Substitutions in a minibinder against a Xanthomonas Panacea domain-containing protein

The target is a Panacea domain-containing protein from Xanthomonas.

Target sequence: MMGLLSRDQESFDVQKAIAAIGYLVEQTGESMYPLMKMMYLADKIHLERFGRFIAGDSYVAMARGPVPSHAYNLVKCVRGDIQDKALADGRQYFEYVHGTHELKLKVQPDYDELSGSDVDCLDEVVGIYKRLGKWAVRDLSHDTAWSKTWERKKGGRVVKAIKMPVHAIAEQYDDAEKVMSHLRDSTPGEAE

Starting binder sequence: SDDEVLAKAVYELSQYPILSKVVQLVKSDSPEVIRLAAELIRVYREGGLEAAKRVFREFLERQR

All structures here are computed rather than measured, so read every effect on binding as a prediction.

The starting binder is the first reference, the design a mutant has to beat. Its Y44, in helix 3, only brushes the target's D143 and T144. Would Y44D be predicted to disrupt binding? No, it is predicted to enhance binding greatly, and this mutant becomes the reference. D44 makes no steady target contact. The binder shifts, its L19 losing contact with the target's L140 and its I41 with the target's D139. These contacts do not explain the gain, though shedding the bulky ring may let the binder sit more comfortably.

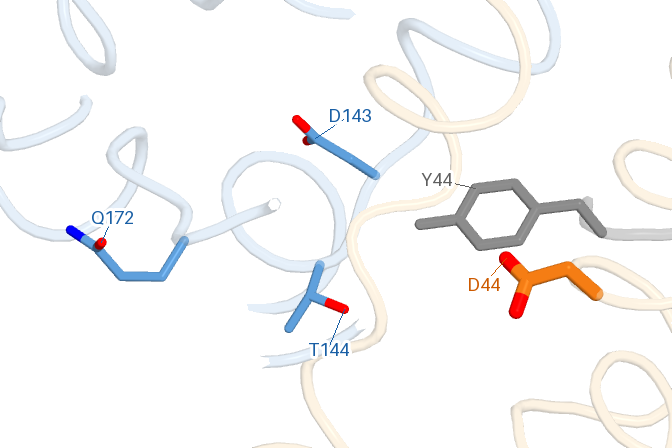
Y44D near the target's D143, T144 and Q172, with the old side chain gray, the new one orange and target residues blue. Only one of the repeated predictions is pictured each time, with dashes for its possible hydrogen bonds; a bond that most other predictions lack is treated as absent in the text.

The binder's E12, in helix 1, has no steady contact with the target. Is the E12F mutant expected to bind more strongly than the reference, or more weakly? Much more weakly, so E12 stays. The mutant finds no convincing position on the target. No lost contact accounts for this, but trading a charge for a large hydrophobic ring could disturb the binder itself.

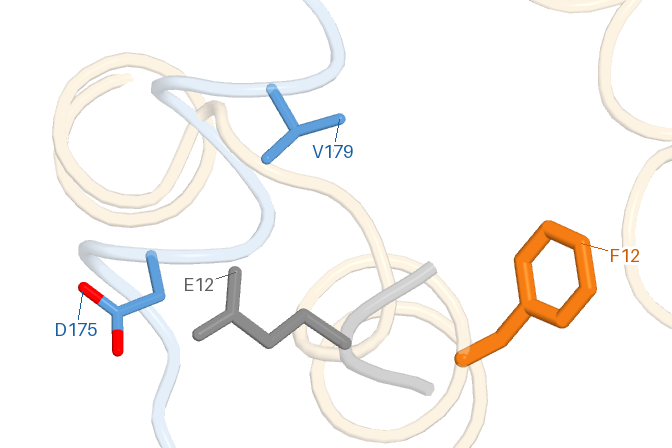
E12F, overlaid on the reference pose, with the target's D175 and V179.

The binder's E61, in helix 4, also lacks a steady partner on the target. Between the E61K mutant and the reference, which is predicted to bind more tightly? Neither; they look equivalent, and E61 is kept. The pose shifts, but K61 makes no lasting contact either. This position probably lies too far from the target for a charge reversal to matter.

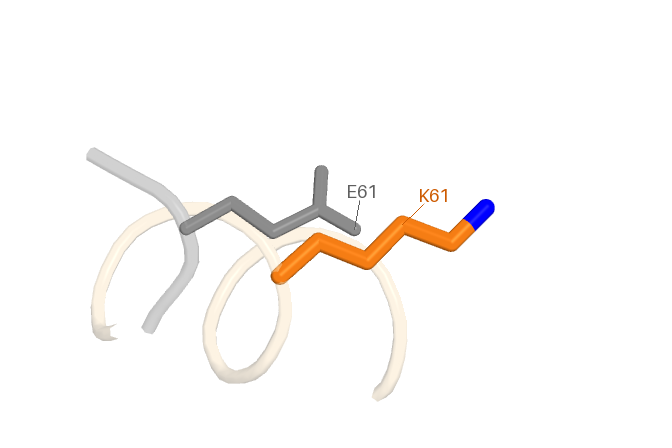
E61K, with the old binder overlaid on the new pose and no target residue near enough to draw.

In helix 2, the binder's L19 rests against the target's L41, K44 and I45. Does L19E help or harm predicted binding? It harms it badly, and the leucine stays. No reliable binding arrangement emerges. The target's leucine, isoleucine and lysine stem offer a greasy surface, where a carboxylate would likely give up its water for little return, even with a positive charge nearby.

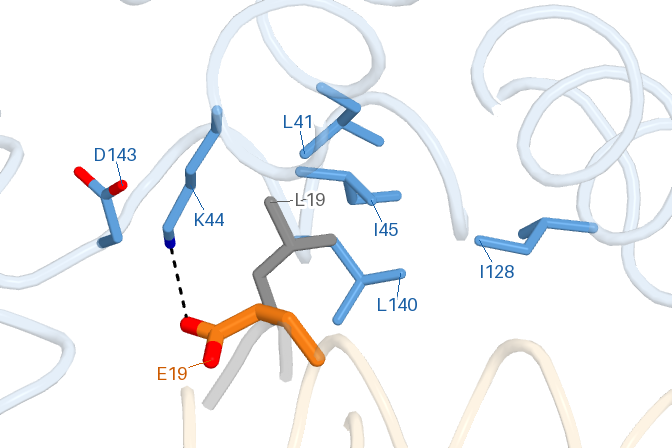
L19E among the target's L41, K44, I45, I128, L140 and D143.

Next along helix 2, the binder's S20 grazes the target's E48. What is the computed verdict on S20R? Strongly unfavorable: binding looks much weaker, and S20 is retained. The mutant has no well-defined place on the target. Arginine can pair with glutamate, but a side chain this long may not fit where a serine sat.

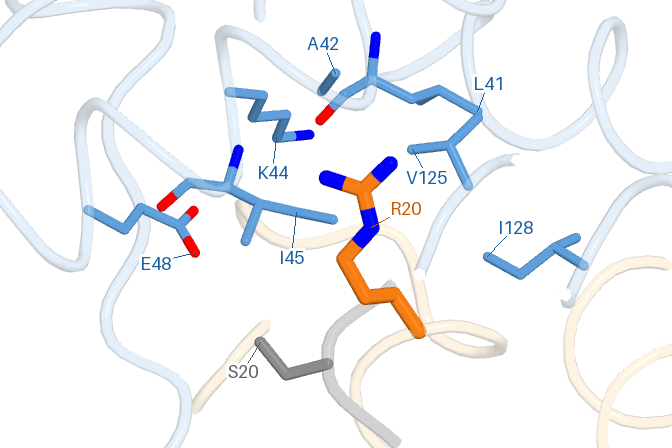
S20R, overlaid on the reference pose, with target residues including K44, I45 and E48.

The binder's I41, in helix 3, lies against the target's L140. Would I41R be expected to disrupt binding? Yes, severely, so the reference is unchanged. The modelled complex becomes uncertain. Isoleucine against leucine keeps water off both side chains, and arginine probably spoils this by forcing a large charged group into the contact.

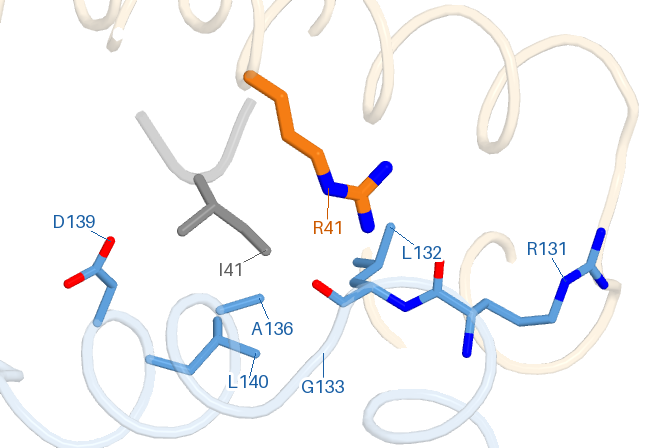
I41R, overlaid on the reference pose, with target residues including A136, D139 and L140.

The binder's K21 belongs to helix 2 but holds no steady contact with the target. Is the K21R mutant a stronger or a weaker binder in the prediction? Neither; it looks equivalent, and K21 stays. R21 finds no steady partner either, although the binder's I41 regains its contact with the target's D139. Keeping the positive charge at an unengaged position plausibly changes little.

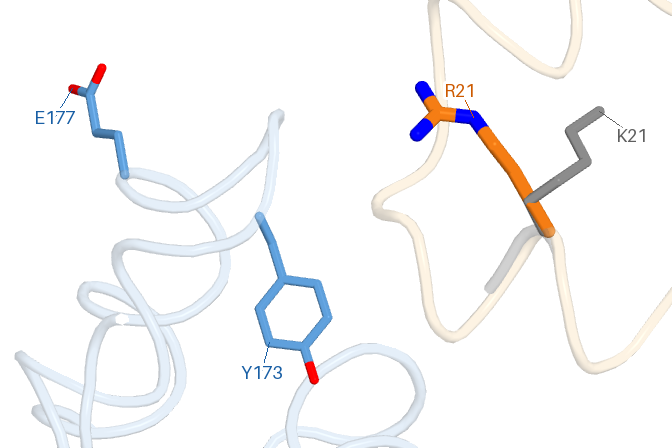
K21R with the target's Y173 and E177.

Return to the binder's L19, nestled against the target's L41, K44 and I45. Which should bind more tightly, the L19F mutant or the reference? The reference does, by a wide predicted margin, and it stands. The phenylalanine version cannot be placed with confidence. Its ring is hydrophobic too, so the site seems to select for size and shape as well, preferring a branched chain to a broad, rigid ring.

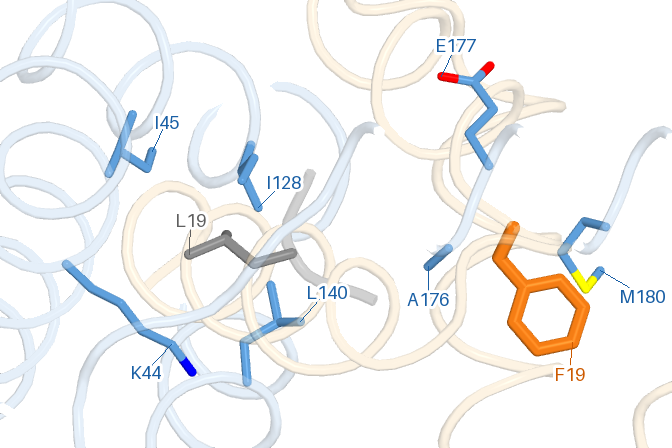
L19F, overlaid on the reference pose, with target residues including K44, I45, I128 and L140.

The binder's D29 sits in the loop after helix 2, without a steady target contact. Is D29E predicted to help or harm? It harms binding greatly, and D29 is kept. Although the side chain grows by just one carbon, no dependable pose remains. The contacts offer no explanation. Aspartate often stabilizes turns and helix starts by hydrogen bonding to nearby backbone, which glutamate may do less well here.

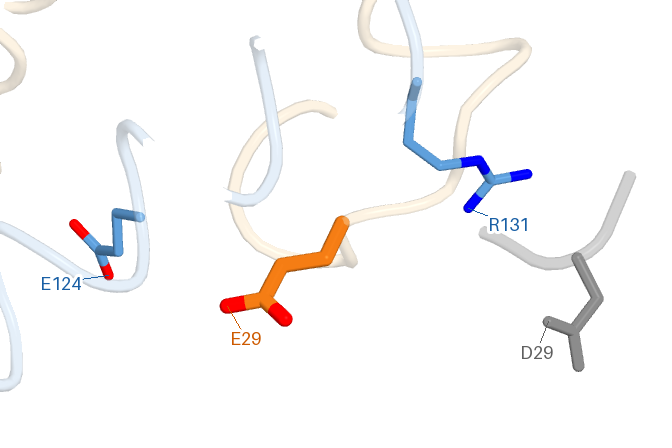
D29E, overlaid on the reference pose, with the target's E124 and R131.

The binder's R45, in helix 3, leans on the target's D139 and forms a salt bridge with it, while lying near the like-charged target residue R138. What is the predicted verdict on R45N? Indifferent: no real change, so R45 remains. N45 still lies against D139 and now hydrogen bonds to its backbone, and the binder's I41 also meets D139 again. These contacts, with relief from the repulsion, may offset the lost salt bridge.

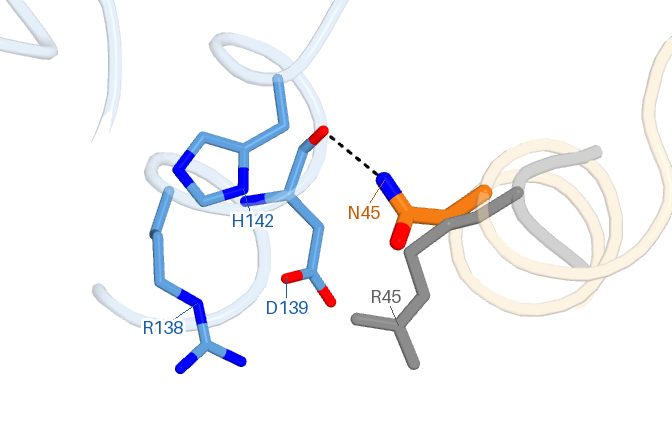
R45N beside the target's R138, D139 and H142.

At the start of helix 2, the binder's I18 lightly touches the target's L140. Would I18Y disrupt the modelled binding? Yes, heavily, and the isoleucine stays. The prediction no longer settles on a trustworthy complex. A light contact need not mean spare room, and tyrosine may crowd either the target or the binder's own helices.

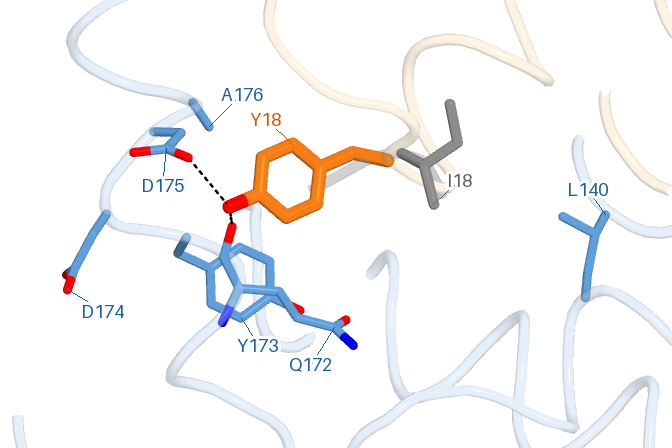
I18Y with the target's L140 and its stretch from Q172 to A176.

The binder's A37, in helix 3, just reaches the target's L132. Does the A37V mutant look stronger or weaker than the reference? Much weaker in predicted binding, so it is set aside. V37 still only skims L132, and the binder shifts on the target. The added bulk gains no packing and may push things out of place; valine also suits a helix less well than alanine.

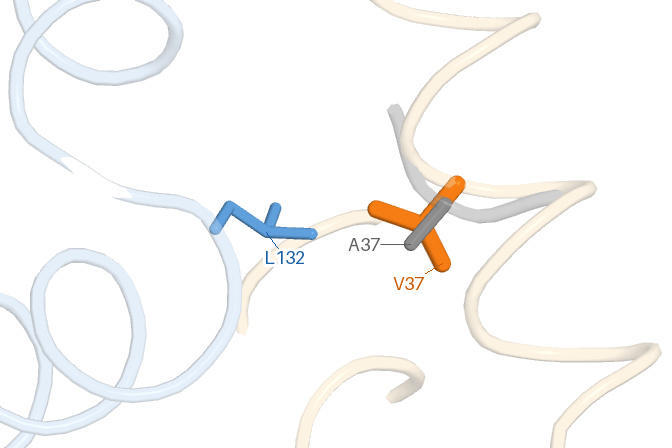
A37V, with the old binder overlaid on the new pose, beside the target's L132.

A37H puts a polar ring at that same light contact with the target's L132. Which is expected to bind more tightly, this mutant or the reference? The reference, by far, so A37 is retained. With histidine, the binder's placement becomes doubtful. Two chemically different but larger residues both fare poorly, which suggests that space here is limited.

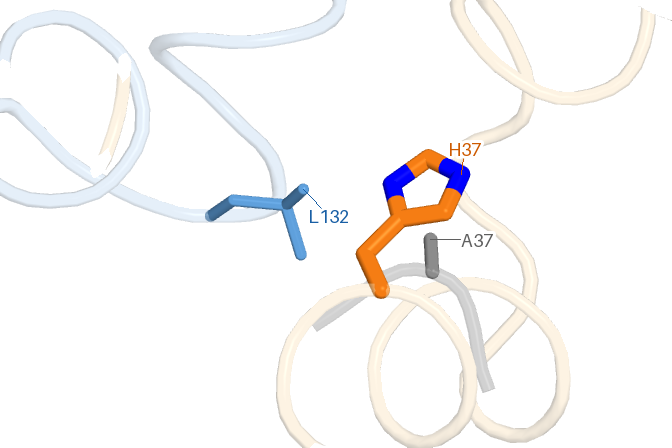
A37H, overlaid on the reference pose, beside the target's L132.

L19N replaces the binder leucine that meets the target's L41, K44 and I45 with an amide of similar size. Does it help or harm in the prediction? It harms binding considerably, and L19 stays. No credible docking is found. Size alone is apparently not enough, since an amide needs hydrogen-bond partners that this oily surface is unlikely to supply.

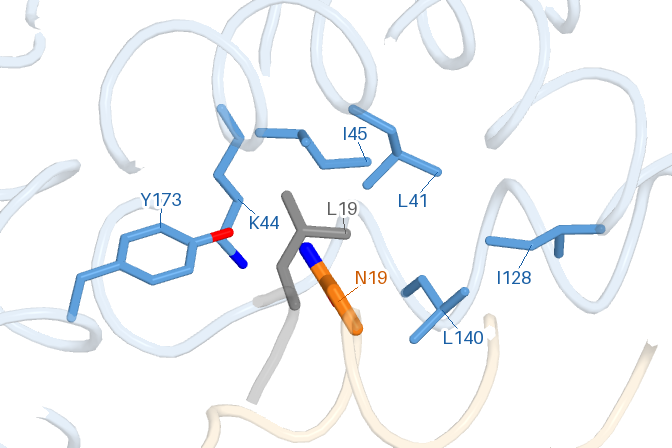
L19N among the target's L41, K44, I45, I128, L140 and Y173.

L19Y presents a hydroxyl-bearing ring to the same target patch of L41, K44 and I45. What is the computed binding verdict? Very unfavorable, leaving the reference as it is. This mutant also lacks a clear binding position. Together with glutamate, phenylalanine and asparagine, it suggests that the patch needs both the nonpolar character and the shape of leucine.

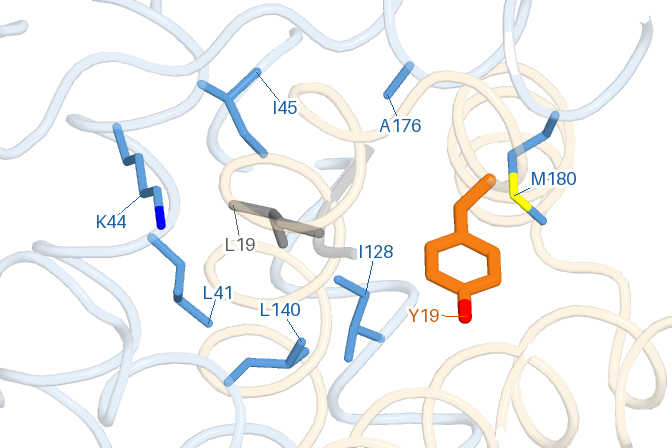
L19Y, overlaid on the reference pose, with target residues including L41, K44, I45 and L140.

In the loop before helix 2, the binder's P17 sits against the target's Y173. Would P17N be predicted to disrupt binding? No, it is predicted to enhance binding, and the substitution joins Y44D in the reference. N17 makes only glancing contact with the target's E48, Q172, Y173 and D174. No single strong interaction explains the gain, but a more flexible, polar residue may suit these largely polar neighbors.

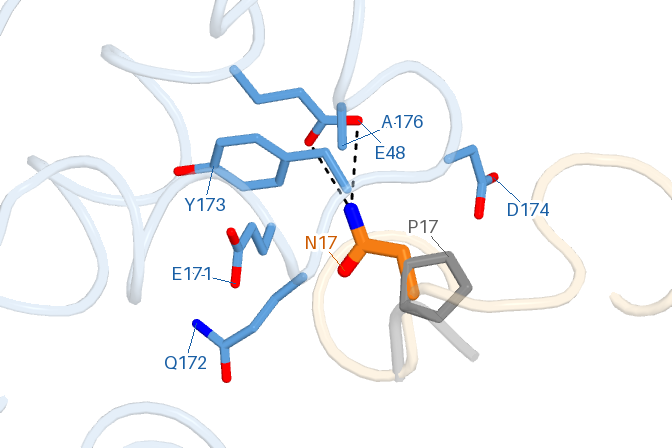
P17N with the target's E48, E171, Q172, Y173, D174 and A176.

In the same loop, the binder's Y16 lies against the target's D174 and shares a backbone hydrogen bond with it. Is the Y16N mutant expected to be a stronger binder or a weaker one? A stronger one, and it becomes the reference. N16 gives up those interactions and merely brushes the target's Q172. The contacts do not account for the improvement; perhaps the loop settles more easily without the ring.

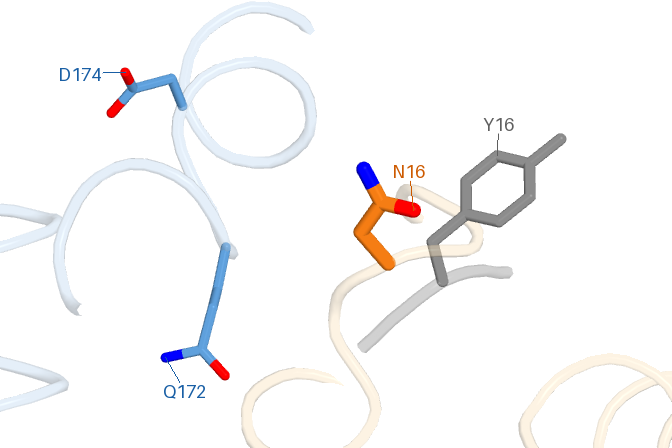
Y16N beside the target's Q172 and D174.

The binder's D44, in helix 3, has no steady target contact, and D44Y restores the original tyrosine alongside the new loop asparagines. Which is predicted to bind more tightly, this mutant or the reference? The reference does, so D44 stays. Y44 only grazes the target's H142, D143 and T144. Aspartate is thus preferred with either version of the loop, possibly because the ring takes up room without packing usefully.

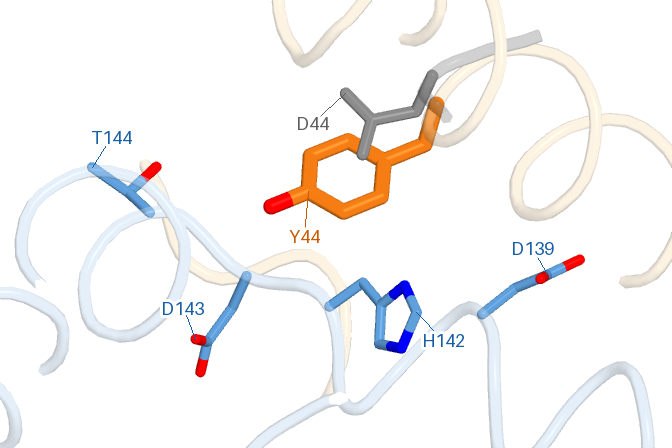
D44Y near the target's D139, H142, D143 and T144.

The best design overall carries Y16N, P17N and Y44D. It is predicted to bind far better than the starting binder, with a confidently modelled interface.

Final binder sequence: SDDEVLAKAVYELSQNNILSKVVQLVKSDSPEVIRLAAELIRVDREGGLEAAKRVFREFLERQR

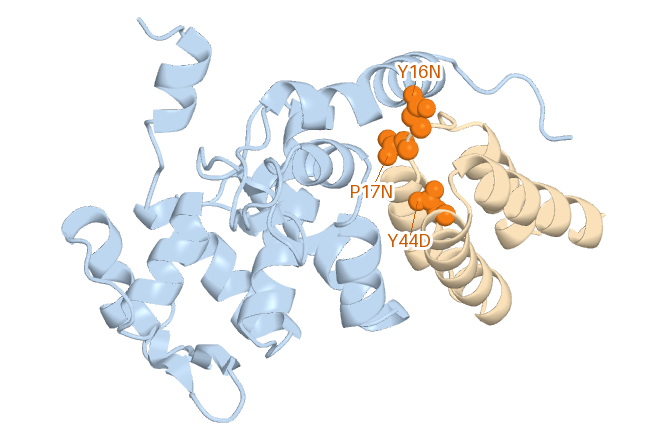
The final complex, with the target pale blue, the binder pale orange and side chains that differ from the start as orange spheres.

The predictions favor a center of aliphatic side chains, mainly from the binder's helix 2. L19 covers the target's L41, K44, I45 and L140, while the binder's I18, V22 and I41 also gather on L140. The binder's V22 and V26 meet the target's I128, and V26 reaches its L132. Of these, L19, I18 and I41 are the ones tested, and each does much better than its replacements.

Around this center, the target's R131 takes backbone hydrogen bonds from the binder's V26 and S28, and packing from V26 and I34. The target's E124 meets the binder's V23 and forms a salt bridge with its K27, and the binder's S14 rests on the target's A176. Facing the target's D139, arginine and asparagine serve about equally at binder position 45.

Elsewhere on the binder, the predictions favor asparagine at 16 and 17, aspartate over tyrosine at 44, and small residues at 20 and 37. They argue against rings or polar groups at 19, tyrosine at 18 and arginine at 41. They also favor keeping E12 and D29, even though neither holds a steady contact with the target.